# Reshaping a nanobody against a GntR-family regulator

The target was a bacterial GntR-family transcriptional regulator from a beta-lactamase gene cluster, or possibly one domain of it.

Target sequence: MRPAYMRIRDQIKNEIDQEIWKIGERLPSERDLSETFQVSRMTLRQAISLLVEDGVLERRVGSGTFVASTRVQEK

Starting nanobody (VHH): QVQLVESGGGLVQAGGSLRLSCAASGRTSSLIAMGWYRQAPGKQRELVAAITKLIGPQYGDFVKGRFTISRGNAKNTVYLQMNSLSVEDTAVYYCAAKSPSRGFSSGVDVDDMDYWGQGTQVTVSS

Folding the sequences together gives this model.
């Protein structure tokens, strides 16, 4: 079984790639996501940070985490 | 602000298969779950299958692998493939959808759903 943060990263990325989450859409809070995936907030934040590094998500300070609206994710 | 339209119901022989479709229109991008519920005469409405963002499919216990929920290419449509049907599957099948107005959660009970279709009759004959 893969580490939890990798499973979470892949699940979120797959849904973004399938357009289940639209460009510019705000993700649920880290609290809601950690409860949904039944992991610590640190584990969830690790998964989110990988997606931000990859340009799939973007953090907006004070506003939350969003599906990145740039074309960099055309990979 | 979301409308749900079911199709694909009808009469089918026991052991047969049927595919239900539900198309959502309106503000569908806010929906976090869509699913199928059924109500036989004299019984309470019950979960058949629902698909929730980040969680994926969830099924009622009676399904036992016979039914599969999936998303359509447009992602505002869900399908229910029903195989190995028996007379106990006879019911009105309702499409339902959940918005995030109650916060994000994994619940897909009847009371968690915000929008309902008019239902489509499925009748399984012996």
């Amino acid at each position: 079984m893969r580490p939890a943060y990798m499973r979470i990263r892949d699940q979120i990325k797959n849904e973004i790639d399938q357009e289940i989450w639209k460009i510019g859409e705000r993700l649920p809070s880290e609290r809601d996501l950690s409860e949904t995936f039944q992991v610590s907030r640190m584990t969830l934040r690790q998964a989110i940070s990988l997606l931000v590094e990859d340009g799939v998500l973007e953090r907006r300070v004070g506003s939350g985490t969003f599906v990145a609206s740039t074309r960099v994710q055309e990979k | 602000q979301v409308q749900l339209v079911e199709s694909g119901g009808g009469l089918v022989q026991a052991g047969g298969s049927l595919r239900l479709s539900c198309a959502a229109s309106g503000r569908t991008s806010s929906l976090i779950a869509m699913g199928w519920y059924r109500q036989a005469p004299g019984k309470q409405r019950e979960l058949v299958a629902a698909i929730t963002k980040l969680i994926g499919p969830q099924y009622g216990d009676f399904v036992k692998g016979r039914f599969t929920i999936s998303r359509g290419n447009a992602k505002n449509t869900v399908y229910l493939q029903m195989n190995s049907l028996s007379v106990e599957d006879t019911a009105v099948y309702y499409c339902a959808a959940k918005s995030p107005s109650r916060g994000f959660s994994s619940g897909v009970d009847v009371d968690d759903m915000d929008y309902w279709g008019q239902g489509t009759q499925v009748t399984v004959s012996s």

Numbering runs sequentially along each chain and follows no antibody scheme. All structures and binding outcomes here were computed predictions, not measurements.

The target's site spanned helices and loops, combining hydrophobic residues (Ile12, Ile20, Trp21, Pro28, Leu33, Phe37) with polar Gln11 and Thr36 and several acids, including Glu15, Glu25, Asp32 and Glu35.

The starting binder engaged it mainly through CDR2, the second of its three recognition loops. There, Lys53 formed a salt bridge with target Glu25, Leu54 nestled against target Ile12, Trp21 and Phe37, and Ile55 rested on target Thr36. Framework Arg71 met target Ile20, while Phe104 in CDR3 lay across target Pro28, Asp32 and Thr36. Each candidate made its swaps in the running best, initially this binder.

## 1. Ser29Pro/Lys53Arg

With Ser29Pro/Lys53Arg introduced, predicted binding was impaired. Ser29 in CDR1 had only grazed target Glu25, whereas Lys53, besides its salt bridge, had lain against target Ile20 and Trp21 and hydrogen-bonded to the Ile20 backbone. Arginine kept the charge, but the candidate could not be placed reliably, and neither swap could be blamed alone.

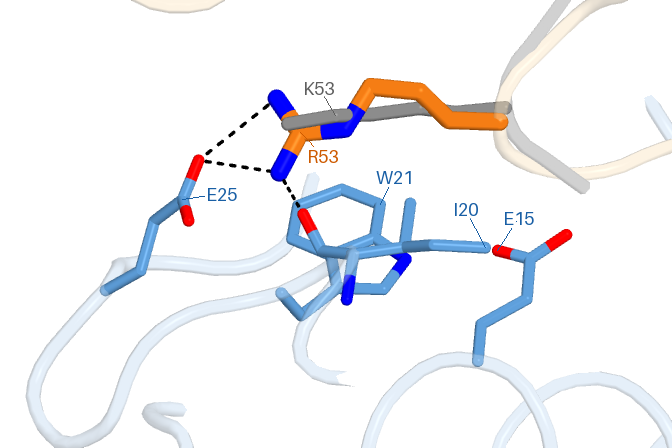
Lys53Arg, with the old side chain in gray, the new in orange, and target Glu15, Ile20, Trp21 and Glu25 in blue. Throughout, dashed lines are the polar contacts of just the one model drawn; only those that persist from model to model count as bonds in the text.

## 2. Lys53Glu/Leu54Tyr/Phe104Ser

Next came Lys53Glu/Leu54Tyr/Phe104Ser. Relative to the running best, modelled affinity was lowered, and no convincing complex emerged. Plausibly, Glu53 repelled target Glu25, tyrosine crowded leucine's hydrophobic seat, or serine was too small to replace phenylalanine's packing.

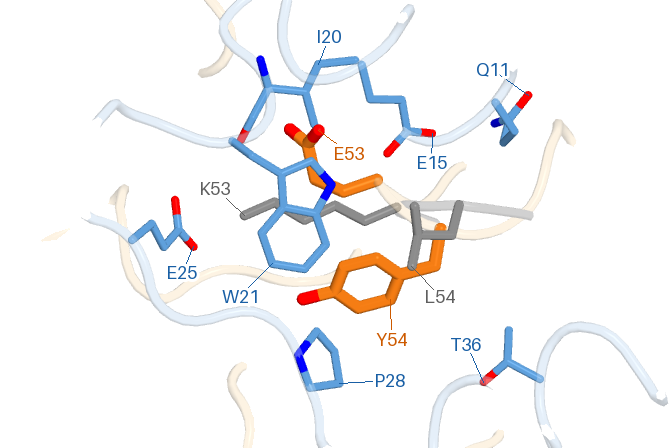
Leu54Tyr and Lys53Glu laid onto the earlier pose, near target Glu15, Ile20, Trp21 and Glu25.

## 3. Leu54Lys/Ile55Phe

Leu54Lys/Ile55Phe gave a predicted affinity loss. Its position on the target was uncertain. Burying lysine's charge against target Ile12, Trp21 and Phe37 would probably be costly, although the new ring near target Thr36 may also have mattered.

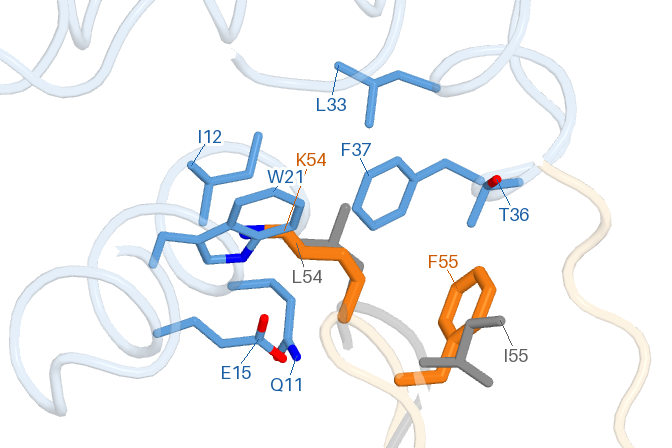
Leu54Lys/Ile55Phe laid onto the earlier pose, near target Ile12, Trp21, Thr36 and Phe37.

## 4. Arg102Asp

When Arg102Asp was introduced, computed binding worsened. Arg102 in CDR3 had made no lasting contact, yet the candidate lacked a dependable pose. Contacts did not explain this, though reversing a positive charge near an acidic site may have been unfavorable.

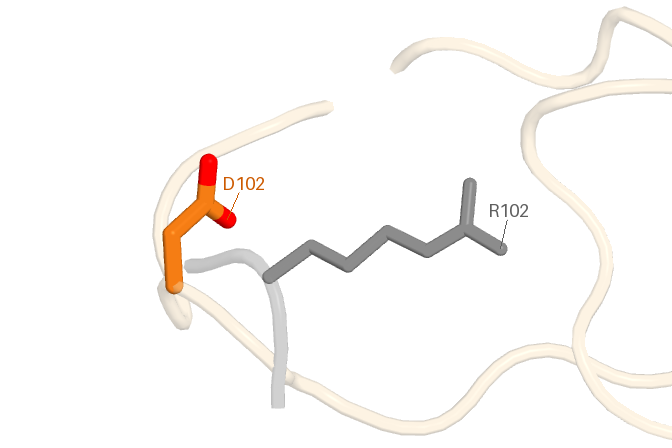
Arg102Asp laid onto the earlier pose, with no target residue close enough to draw.

## 5. Leu54Phe/Ile55Tyr

This candidate carried Leu54Phe/Ile55Tyr. Against the running best, expected affinity fell. Aromatic rings replaced the aliphatic side chains on the target's hydrophobic patch and Thr36, and no trustworthy pose resulted. Phenylalanine may have been too bulky for leucine's place, but it was not tested alone.

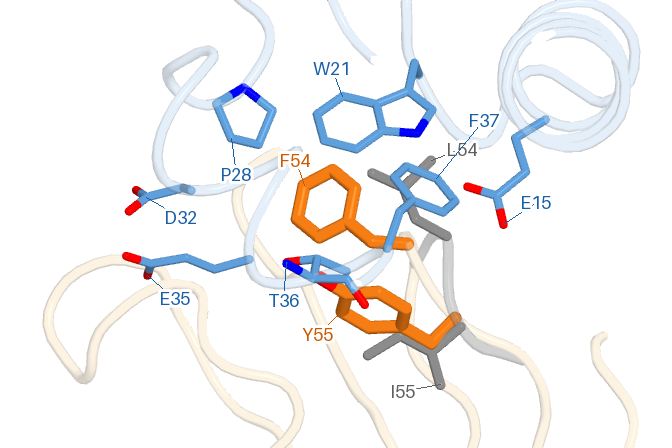
Leu54Phe/Ile55Tyr laid onto the earlier pose, near target Trp21, Thr36 and Phe37.

## 6. Gly103Arg/Ser106Asn

Gly103Arg/Ser106Asn brought a predicted affinity gain and became the running best. Neither CDR3 position had held a steady contact. Now Arg103 lay against target Asp32 and formed salt bridges with it and Glu35, despite the like charge of target Arg31 nearby, while Asn106 brushed target Thr36. Elsewhere, Phe104 reached target Leu33, and Lys53 lost its hydrogen bond to target Ile20. The salt bridges seemed the likeliest benefit, although neither swap was isolated.

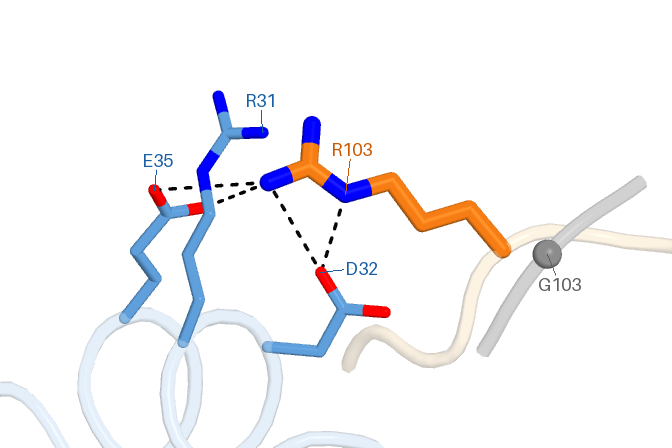
Gly103Arg beside target Arg31, Asp32 and Glu35.

## 7. Ile32Ala/Ile55Tyr/Asp109Gly

With Ile32Ala/Ile55Tyr/Asp109Gly, predicted binding was severely impaired. Of these binder residues, only Ile55 had consistently touched the target, at Thr36, and the candidate found no reliable placement. Trimming binder Ile32 in CDR1 or Asp109 in CDR3 might have disturbed the loops.

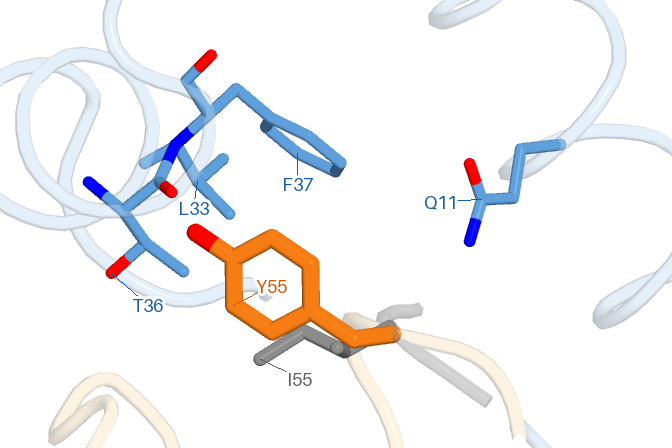
Ile55Tyr laid onto the earlier pose, near target Gln11, Leu33, Thr36 and Phe37.

## 8. Ile55Tyr/Pro100Met

Ile55Tyr/Pro100Met followed. Relative to the running best, modelled affinity dropped sharply. One swap enlarged the residue on target Thr36, and the other removed a CDR3 proline with no stable contact. Without a credible complex, their effects could not be separated.

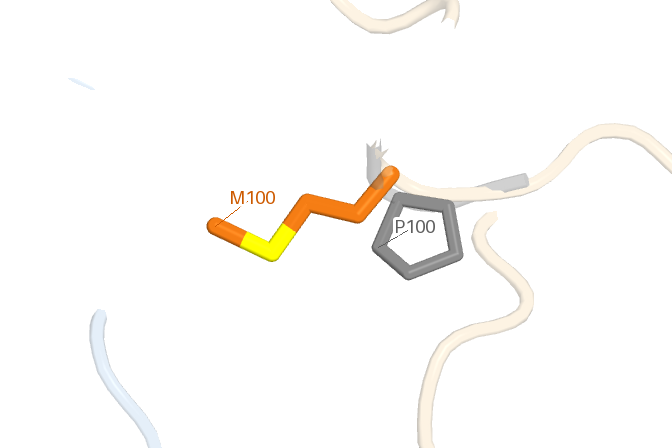
Pro100Met laid onto the earlier pose, with no target residue within drawing range.

## 9. Pro100Met

Pro100Met alone produced a large predicted affinity loss. The pose again became uncertain, although Pro100 had not been gripping the target. Proline restricts the backbone, so it may have helped shape CDR3 in this version of the binder.

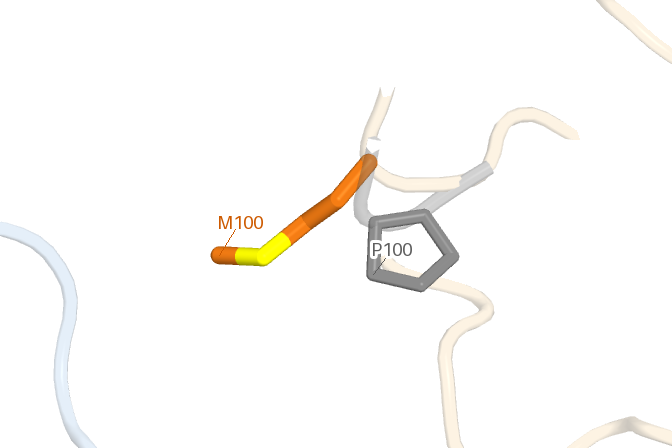
Pro100Met alone laid onto the earlier pose, with no target residue near enough to show.

## 10. Ser30Gly

Once Ser30Gly was introduced, computed binding improved, and the swap was kept. Ser30 in CDR1 had no persistent contact, and Gly30 merely skimmed target Glu25. So light a touch explained little; glycine's small size or backbone freedom may have let the loop settle better.

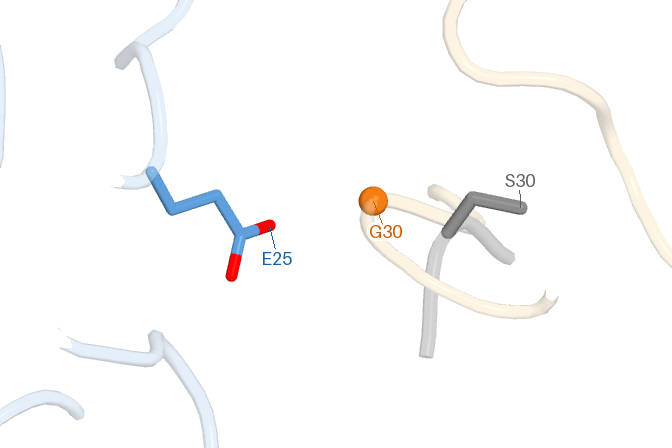
Ser30Gly near target Glu25.

## 11. Thr52Ile/Ile55Tyr/Gly107Ser

Next was Thr52Ile/Ile55Tyr/Gly107Ser. Predicted affinity rose above the running best, and all three swaps were carried forward. Tyr55 kept the packing against target Thr36 and added a hydrogen bond to it, something isoleucine's side chain cannot offer. Positions 52 in CDR2 and 107 in CDR3 stayed out of steady contact, while Phe104 traded target Leu33 for Trp21. Tyrosine's earlier setbacks may therefore have reflected its companion swaps or the surrounding sequence.

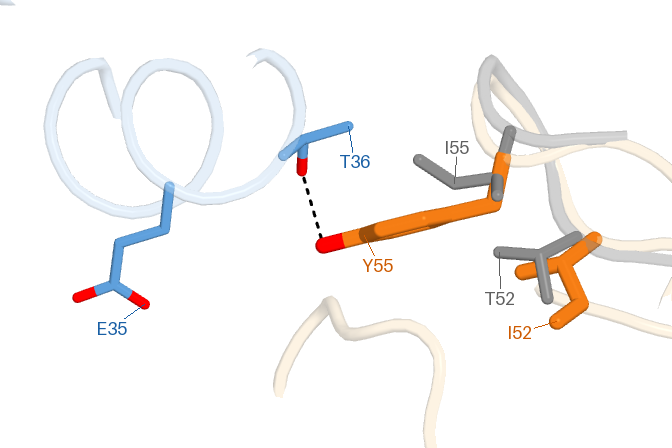
Ile55Tyr and Thr52Ile with target Glu35 and Thr36.

## 12. Pro100Met

Pro100Met, now in the updated binder, gave a predicted affinity loss. Methionine reached target Trp21, where proline had made no regular contact. The added hydrophobic packing apparently did not repay the loss of proline's restraint.

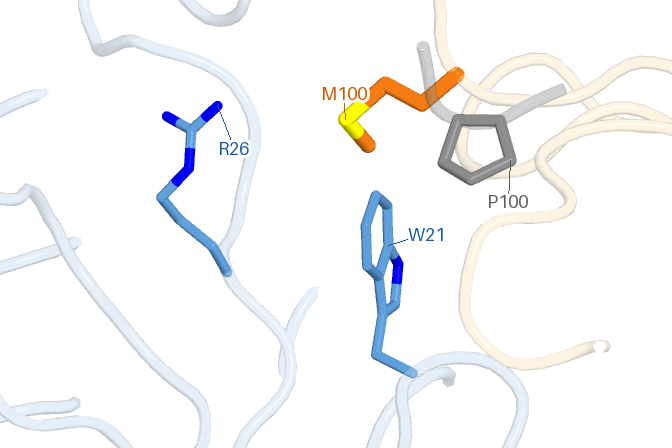
Pro100Met near target Trp21 and Arg26.

## 13. Ser99Asp/Pro100Met/Asp109Gly

With Ser99Asp/Pro100Met/Asp109Gly, expected binding was about unchanged, and the running best stayed. Met100 lightly touched target Arg26, while positions 99 and 109 lacked steady contacts before and after. These companion CDR3 swaps may have offset the cost of losing proline, but the contacts did not show how.

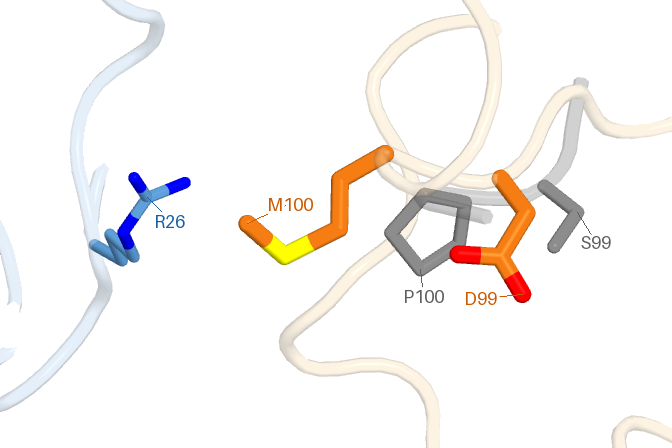
Pro100Met and Ser99Asp with target Arg26.

## 14. Ser105Asn

This candidate carried Ser105Asn. Relative to the running best, modelled affinity was raised, and the swap was retained. Neither residue at this CDR3 position consistently touched the target, so contacts left the gain unexplained.

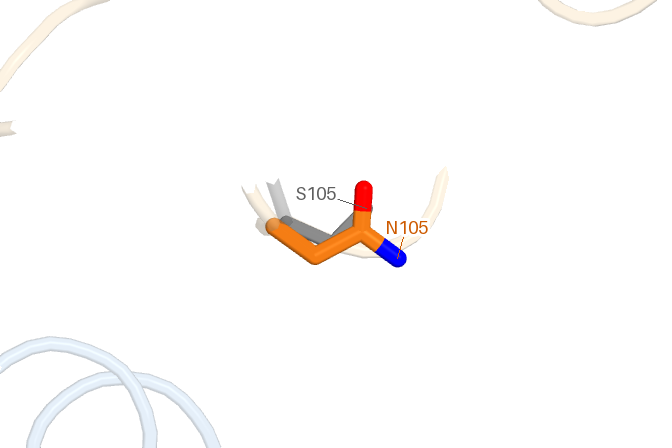
Ser105Asn, with no target residue close enough to draw.

## 15. Leu54Gly

Leu54Gly caused a large predicted affinity loss. Leucine had fitted against target Ile12, Glu15, Trp21 and Phe37, with its backbone hydrogen-bonded to target Gln11 and Glu15. Glycine yielded no reliable complex, probably because it left the hydrophobic patch uncovered and loosened that backbone.

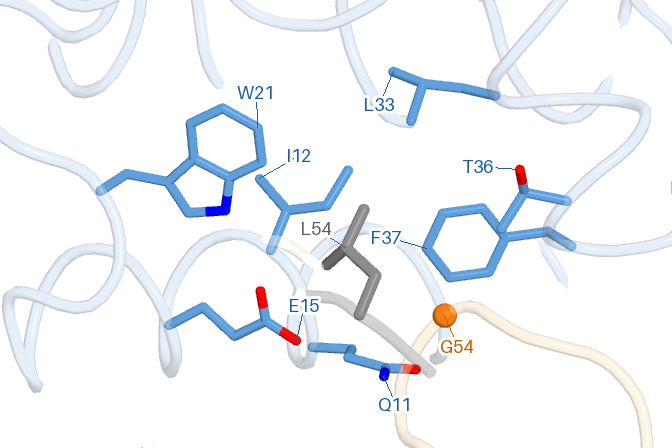
Leu54Gly among target Gln11, Ile12, Glu15, Trp21 and Phe37.

## 16. Gly30Lys

When Gly30Lys was introduced, computed binding was greatly impaired. Lysine formed no salt bridge with target Glu25 and lost even glycine's faint touch, although Lys53 regained its hydrogen bond to the target's Ile20 backbone. Glycine had now outperformed both serine and lysine, suggesting that this position needed compactness or flexibility.

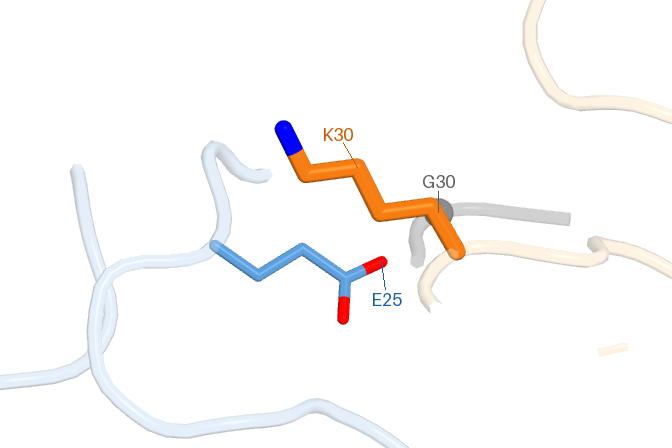
Gly30Lys near target Glu25.

## 17. Tyr55Thr

Tyr55Thr came next. Against the running best, predicted affinity fell steeply. Threonine only grazed target Gln11 and Thr36, giving up tyrosine's packing and hydrogen bond. Phe104 shifted from target Asp32 to Leu33, and Arg103 settled against that aspartate. A hydroxyl apparently did not suffice without the ring's reach and surface.

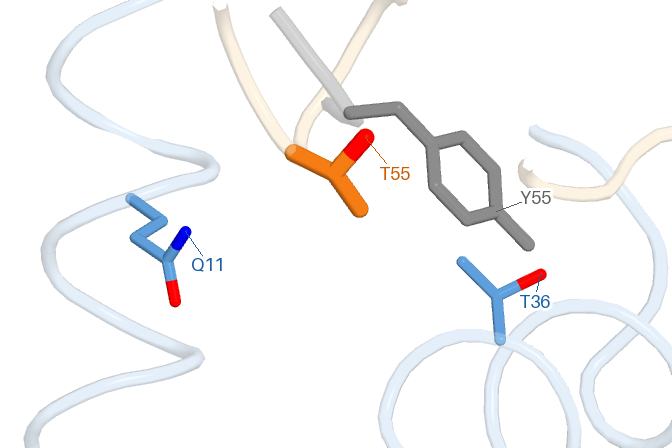
Tyr55Thr beside target Gln11 and Thr36.

## 18. Tyr55Val/Arg103Thr/Asp111Gly

Tyr55Val/Arg103Thr/Asp111Gly gave a large predicted affinity loss. Val55 made only glancing contacts, with no hydrogen bond to target Thr36, and neutral Thr103 lost the salt bridges to target Asp32 and Glu35. Phe104 left target Trp21 and Asp32 for Leu33, while position 111 in CDR3 still had no steady partner. Several of these changes probably contributed.

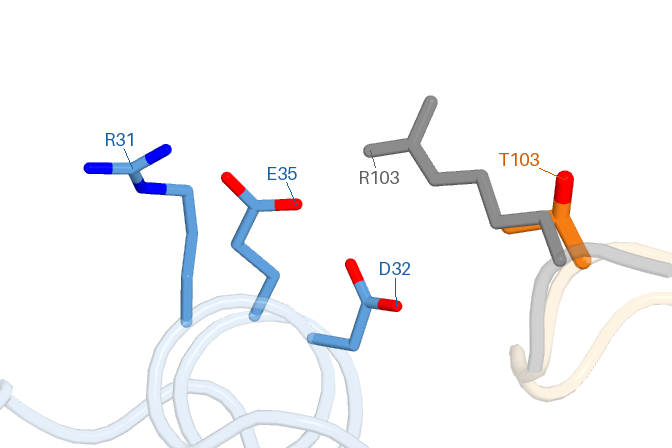
Arg103Thr beside target Arg31, Asp32 and Glu35.

## What this target wants from a binder

The overall best was candidate 14, predicted to bind far better than the start. It carried Ser30Gly/Thr52Ile/Ile55Tyr/Gly103Arg/Ser105Asn/Ser106Asn/Gly107Ser.

Final sequence: QVQLVESGGGLVQAGGSLRLSCAASGRTSGLIAMGWYRQAPGKQRELVAAIIKLYGPQYGDFVKGRFTISRGNAKNTVYLQMNSLSVEDTAVYYCAAKSPSRRFNNSVDVDDMDYWGQGTQVTVSS

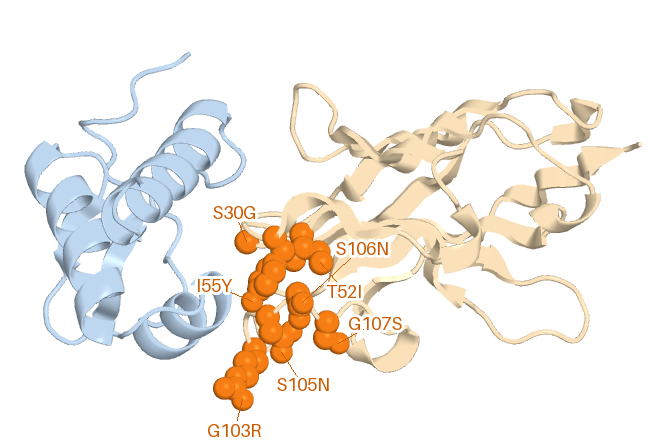
The final complex, with the target pale blue, the binder pale orange and side chains that differ from the start as orange spheres.

The predictions favored an interface carried by CDR2 and CDR3. In CDR2, that meant a medium-sized aliphatic Leu54 on the target's hydrophobic patch, a positive Lys53 beside target Glu25, and a long, hydrogen-bonding Tyr55 at target Thr36. In CDR3, it meant a positive Arg103 reaching target Asp32 and Glu35, and an aromatic Phe104 over target Trp21, Pro28 and Asp32. Framework Arg71 added packing against target Ile20.

Away from the main contacts, the predictions preferred the binder's Gly30, Pro100 and Asn105, perhaps for loop shape. They disfavored stripping the side chain from position 54, shortening Tyr55, placing lysine at 30 or making 102 acidic. Charged or aromatic residues at 54 and replacements for Lys53 also fared poorly, though these were tried only alongside other swaps.